Scientist: The target is an S23 ribosomal protein from Chloroflexota, possibly one domain of it. Where does the 69-residue minibinder sit?

Target sequence: MRVESSVAMVKGYTHRNLILWNRAQQLALDVITIARRMPNTWSNAVIARQIIASATSIGANIAEGHGRYTPGAHRNHLAIAKGSTAETDRWLDLLRRSGYLSEEDEARLHSECQEIAAMLTSKTGACHPITHVNDS

Starting binder: MSDEDRREVEEVRREFAEELARVSRVLSPGRTQFAMARKWSELFAQARSQAADDAALDLYEAYLRRAMQ

Here is the predicted structure of the unmutated complex.
Amino acid sequence: MRVESSVAMVKGYTHRNLILWNRAQQLALDVITIARRMPNTWSNAVIARQIIASATSIGANIAEGHGRYTPGAHRNHLAIAKGSTAETDRWLDLLRRSGYLSEEDEARLHSECQEIAAMLTSKTGACHPITHVNDS
Amino acid sequence: MSDEDRREVEEVRREFAEELARVSRVLSPGRTQFAMARKWSELFAQARSQAADDAALDLYEAYLRRAMQ
Repeated sequence: MRVESSVAMVKGYTHRNLILWNRAQQLALDVITIARRMPNTWSNAVIARQIIASATSIGANIAEGHGRYTPGAHRNHLAIAKGSTAETDRWLDLLRRSGYLSEEDEARLHSECQEIAAMLTSKTGACHPITHVNDS
Repeated sequence: MSDEDRREVEEVRREFAEELARVSRVLSPGRTQFAMARKWSELFAQARSQAADDAALDLYEAYLRRAMQ
């Protein structure tokens, strides 16, 4: 059907998953914008590929987790999304230290990564019905 | 832009569109996004011109924006 329709992709999500997914996707678009501003050197091309891959992995894993009905498979995808968020955050810090990202922009994107990670942690907790494990 | 660069850009656009058509017929939207991220990365890594680099980024950005719409 509607593999070209963004509305069809969105309709398969709960409100919380949609908000989280949209924020992850906007973060990935912001990362692409940053990559465009970097001088196109060999080393910057390597960095651009890495940060774009980690940033876009966040939303993709949220989408895959939503499509899985077992708590274990869903939890695994959310864990990958959280790791990708942390990786993206580390690359953003490197870009700031390297002079390719302003302190103001890095602070904003760092805050966004922290919020996305917090939402992922909350959703991961909801996927773990065994409470004494989560109590440790 | 040279004729060589133009041909490279056309190839990048064709390969991206062909991959999207191929994978979107059989993959979920999330898996399609993974496939397209990999395809974009290959095209960007193989690009020999700035024009092709820009084309690969433009295509992937447009794909992500349409997915959000």

Colleague: Its second and third helices lie on a helical target surface that includes Trp21, Leu29, Arg36, Ile52, Thr56 and Glu64. All structures and binding outcomes here are computed predictions, not measurements. Each mutant is made from, and compared with, the best design so far, the reference.

Scientist: How does alanine 37 to leucine rank: better, worse or tied?

Colleague: Better, by prediction, and it becomes the reference. In the binder's second helix, Ala37 has no steady target contact, whereas leucine reaches target Trp21, Gln25 and Gly59, probably filling spare room.

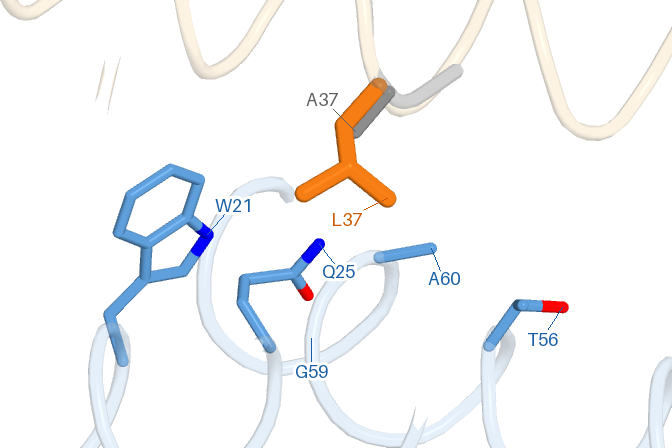
Alanine 37 (gray) to leucine (orange), with target Trp21, Gln25 and Gly59 in blue. Here and below, any dashes link polar atoms that lie close in one sampled model; the discussion ignores those that don't recur across predictions.

Scientist: Suppose we change phenylalanine 44 to serine. What happens to binding?

Colleague: It likely improves greatly, and this is the new reference. Phenylalanine touches target Arg49 and Ile52; serine keeps only Arg49. Binder Gln33, Leu37 and Trp40 gain contacts with target Trp21, Ser57 and Ala53, respectively, so removing the ring may let the second helix settle.

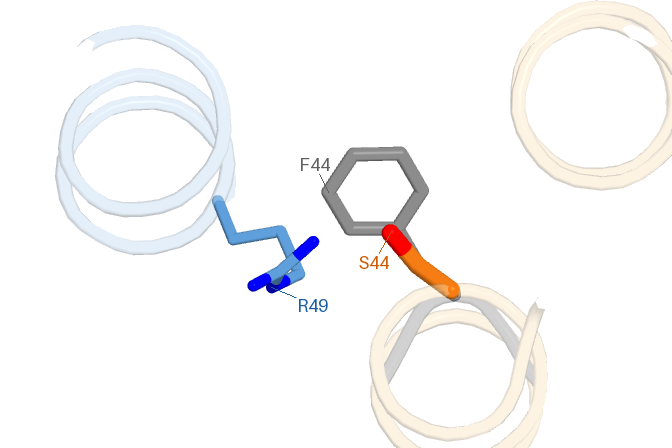
Phenylalanine 44 to serine, beside target Arg49.

Scientist: Does tyrosine 60 to lysine, in the third helix, leave binding unchanged?

Colleague: No, predicted binding falls sharply. Tyrosine packs against target Thr56 and hydrogen-bonds to it, while lysine only grazes Thr56 and Ile52. A flexible, charged chain seems a poor substitute on this largely nonpolar patch.

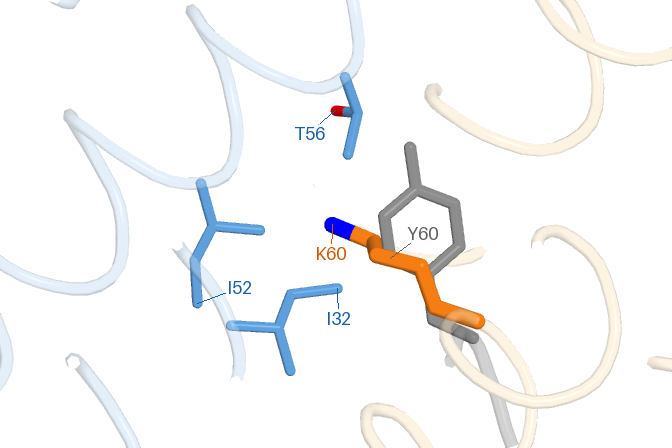
Tyrosine 60 to lysine, with target Ile32, Ile52 and Thr56.

Scientist: Is glycine 30 to serine better, worse or a tie?

Colleague: A predicted tie, so glycine stays. Near the start of the second helix, glycine brushes the target; serine rests against target Ala63 and Glu64 and hydrogen-bonds to the latter. Other contacts come and go, perhaps cancelling out.

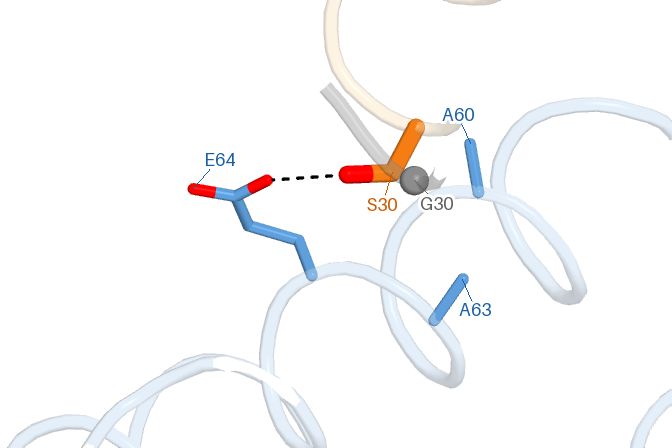
Glycine 30 to serine, with target Ala60, Ala63 and Glu64.

Scientist: What would leucine 57 to phenylalanine do?

Colleague: It would probably weaken binding a lot. From the third helix, both side chains meet target Ile32, Arg36 and Ile52, but with phenylalanine the binder shifts position, suggesting the ring fits this space poorly.

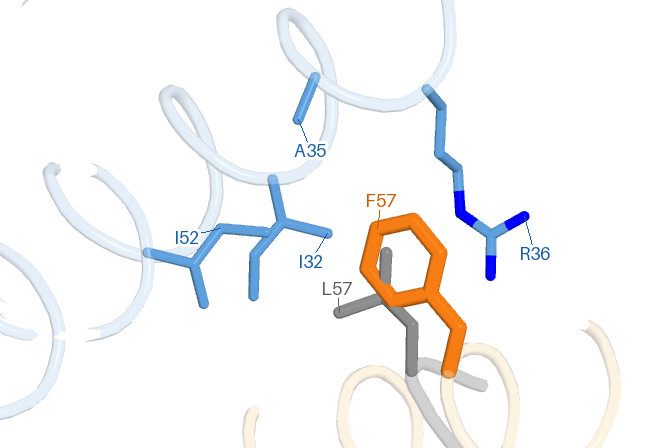
Leucine 57 to phenylalanine, with target Ile32, Arg36 and Ile52.

Scientist: Is binding the same with leucine 64 to tyrosine?

Colleague: No, it is predicted to be far weaker. This third-helix leucine touches target Leu29. Tyrosine adds target Gln25, Ala28 and Thr56, including a hydrogen bond to Gln25. The extra contacts don't explain the loss, though burying a polar group may be costly.

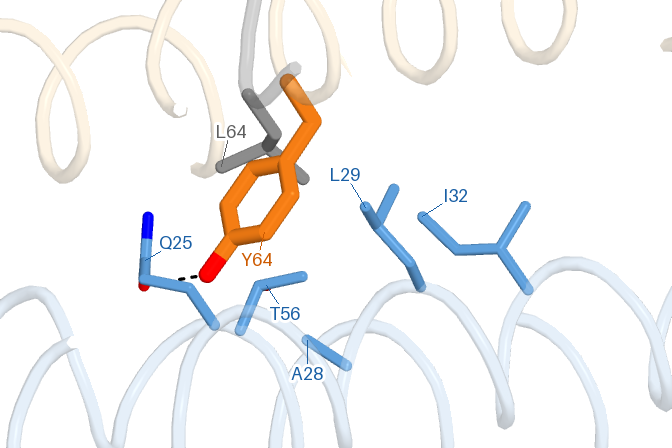
Leucine 64 to tyrosine, with target Gln25, Ala28, Leu29 and Thr56.

Scientist: Where do you place phenylalanine 34 to leucine?

Colleague: Ahead in the predictions, making it the reference. Leucine keeps the second helix's contact with target Ala60 and adds Glu64, which also gains a hydrogen bond from binder Ser28. Meanwhile, binder Leu64 trades target Leu29 for Thr56. The smaller side chain may allow a closer fit.

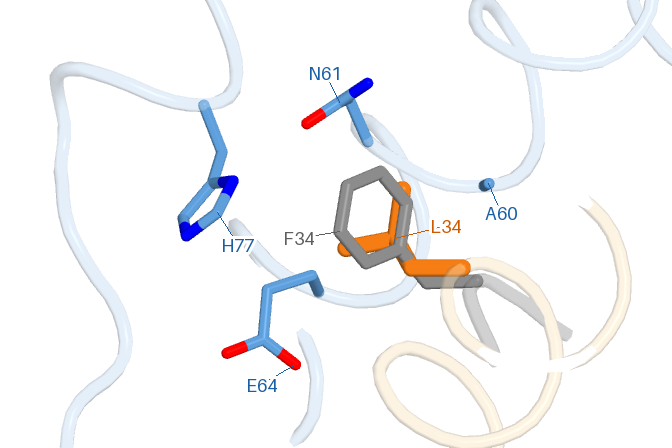
Phenylalanine 34 to leucine, with target Ala60, Asn61 and Glu64.

Scientist: Suppose we introduce leucine 64 to lysine.

Colleague: Binding would likely be much weaker. Leucine lies against target Thr56, but the lysine mutant can't be placed reliably, so its contacts are unknown. Together with tyrosine, it suggests this position needs a moderately sized, nonpolar residue.

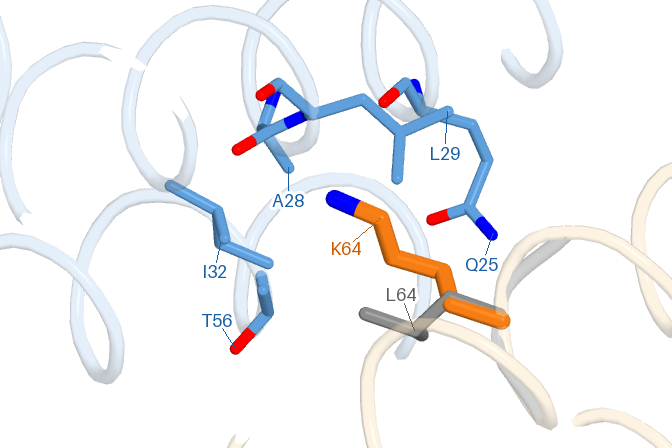
Leucine 64 to lysine, overlaid on the reference pose, with target Leu29, Ile32 and Thr56.

Scientist: On the current reference, does glycine 30 to serine leave binding unchanged?

Colleague: No, this time predicted binding drops. Serine again hydrogen-bonds to target Glu64, but binder Ser28 and the backbone of binder Arg31 lose their bonds to it. The same mutation may cost more when it displaces those bonds.

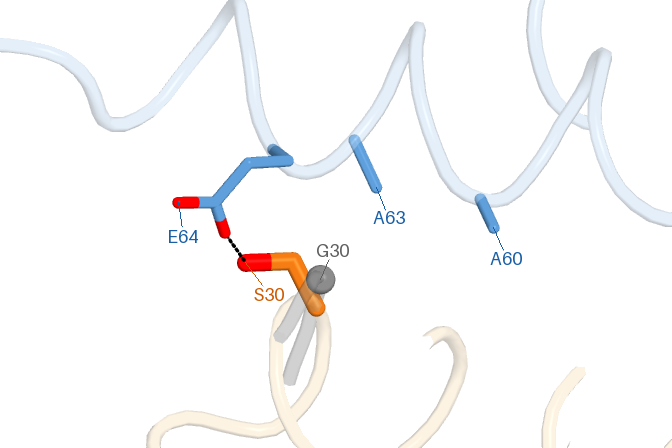
Glycine 30 to serine, near target Ala60, Ala63 and Glu64.

Scientist: Better, worse or tied for alanine 45 to glutamine?

Colleague: Tied, as modelled. Either second-helix residue only skims target Arg49, so the added length apparently offers little.

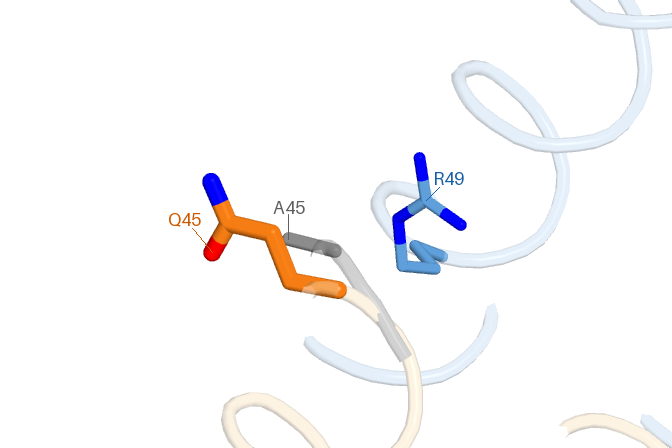
Alanine 45 to glutamine, beside target Arg49.

Scientist: What happens with tyrosine 60 to asparagine?

Colleague: Binding probably weakens. Tyrosine covers target Ile52 and Thr56 and hydrogen-bonds to the threonine; asparagine hardly reaches either. Binder Leu57 also loses target Ile52. As with lysine, the missing ring is a plausible cause.

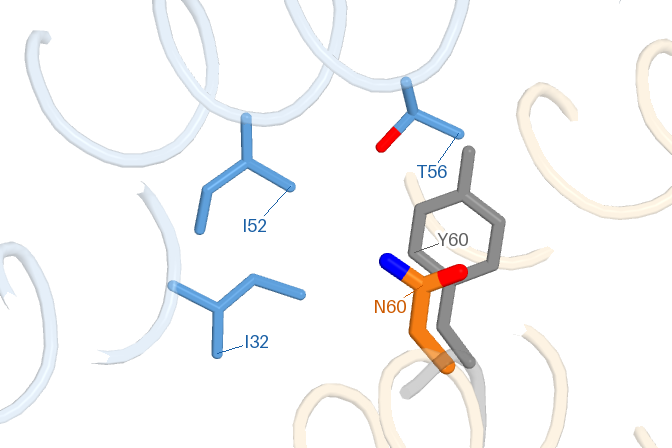
Tyrosine 60 to asparagine, with target Ile32, Ile52 and Thr56.

Scientist: Does leucine 34 to valine leave binding as it is?

Colleague: Yes, roughly, in the prediction, so leucine stays. Valine keeps target Ala60, while its contact with Glu64 and two nearby hydrogen bonds go. Being compact and nonpolar may matter more here than reach.

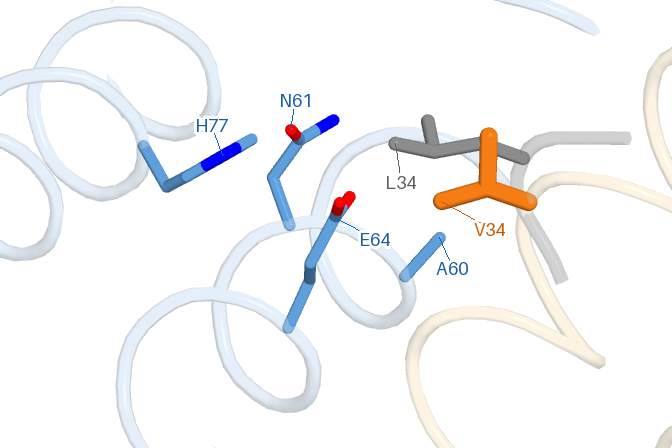
Leucine 34 to valine, with target Ala60, Asn61 and Glu64.

Scientist: How does glutamate 61 to isoleucine rank?

Colleague: Far worse, by prediction. Both residues touch target Ile32 from the third helix, but glutamate forms a salt bridge with target Arg36, while isoleucine merely leans on it. Losing that charge pairing is the likely cost.

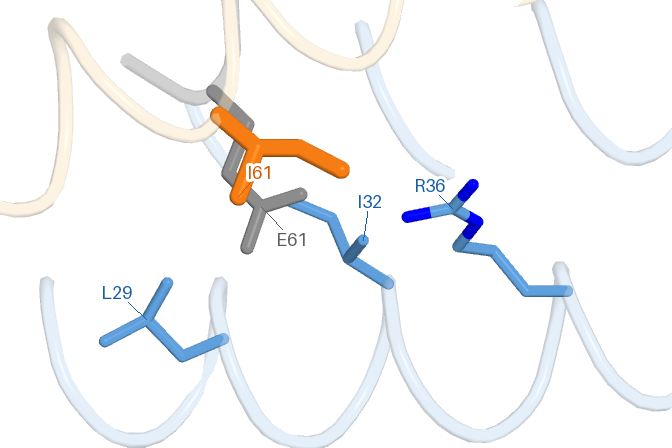
Glutamate 61 to isoleucine, with target Leu29, Ile32 and Arg36.

Scientist: And if we mutate serine 28 to isoleucine?

Colleague: Probably little change. This binder loop position loses its hydrogen bond to target Glu64, and isoleucine finds no lasting partner. Hydrogen bonds gained by binder Gln33 and Ser44 may compensate.

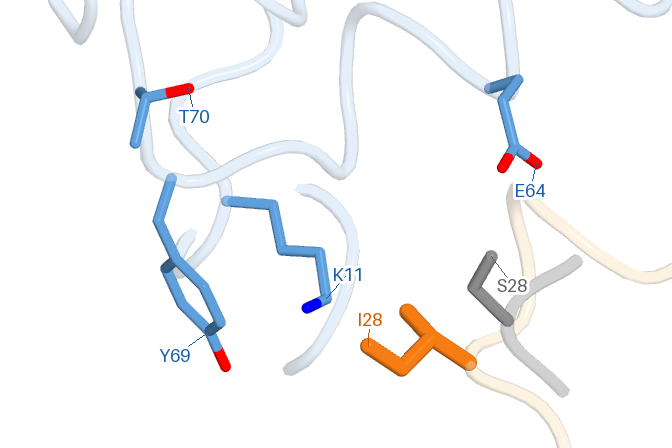
Serine 28 to isoleucine, with target Lys11, Glu64 and Tyr69.

Scientist: Is binding unchanged by serine 28 to glutamine?

Colleague: Yes, it is expected to be about the same. Glutamine also gives up the bond to target Glu64, and just brushes Gly67. That bond looks dispensable, though serine stays in the reference.

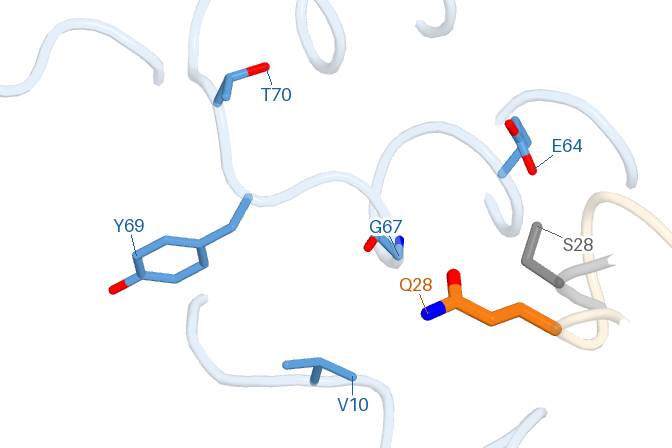
Serine 28 to glutamine, with target Glu64, Gly67 and Tyr69.

Scientist: Would you call arginine 31 to glutamate better, worse or a tie?

Colleague: A predicted tie. Early in the second helix, arginine forms a salt bridge with target Glu64. Glutamate puts a like charge beside that residue but pairs with target Arg68, so the exchange may balance out.

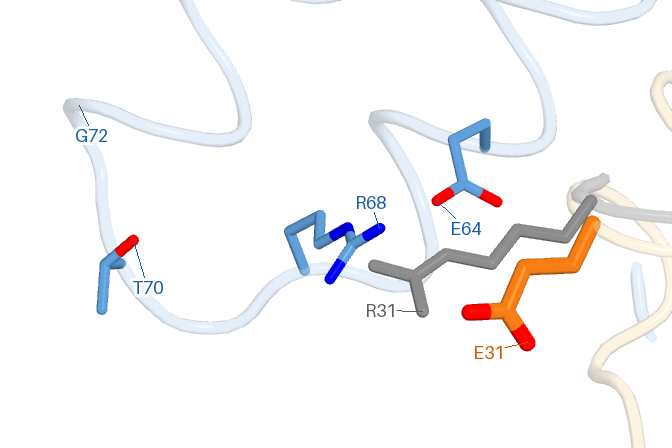
Arginine 31 to glutamate, with target Glu64 and Arg68.

Scientist: Which design is best overall?

Colleague: The one combining alanine 37 to leucine, phenylalanine 44 to serine and phenylalanine 34 to leucine. It is predicted to bind far better than the start, with a confidently modelled interface.

Its sequence: MSDEDRREVEEVRREFAEELARVSRVLSPGRTQLAMLRKWSELSAQARSQAADDAALDLYEAYLRRAMQ

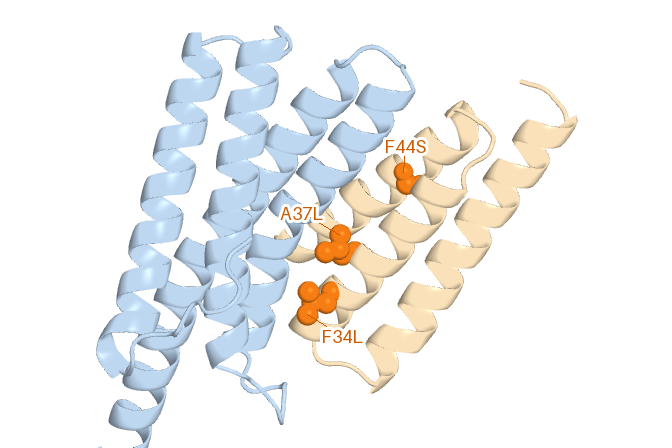
The final complex, with the target pale blue, the binder pale orange and the mutated side chains as orange spheres.

Scientist: So what does this target want from a binder?

Colleague: The predictions favor a third helix with leucines at 57 and 64, Tyr60 against target Ile52 and Thr56, and Glu61 paired with target Arg36. Binder Asp58, Met68 and Trp40 also sit in the interface, though no mutant tests them. On the second helix, they favor leucine at 37, a compact nonpolar residue at 34 and a small one, serine, at 44. Binder positions 28, 31 and 45 tolerate the changes tried.

They argue against phenylalanine at binder positions 34, 44 and 57, tyrosine or lysine at 64, and losing the ring at 60 or the negative charge at 61. Serine at 30 adds contacts with no predicted benefit, and can do harm where it appears to displace neighboring hydrogen bonds.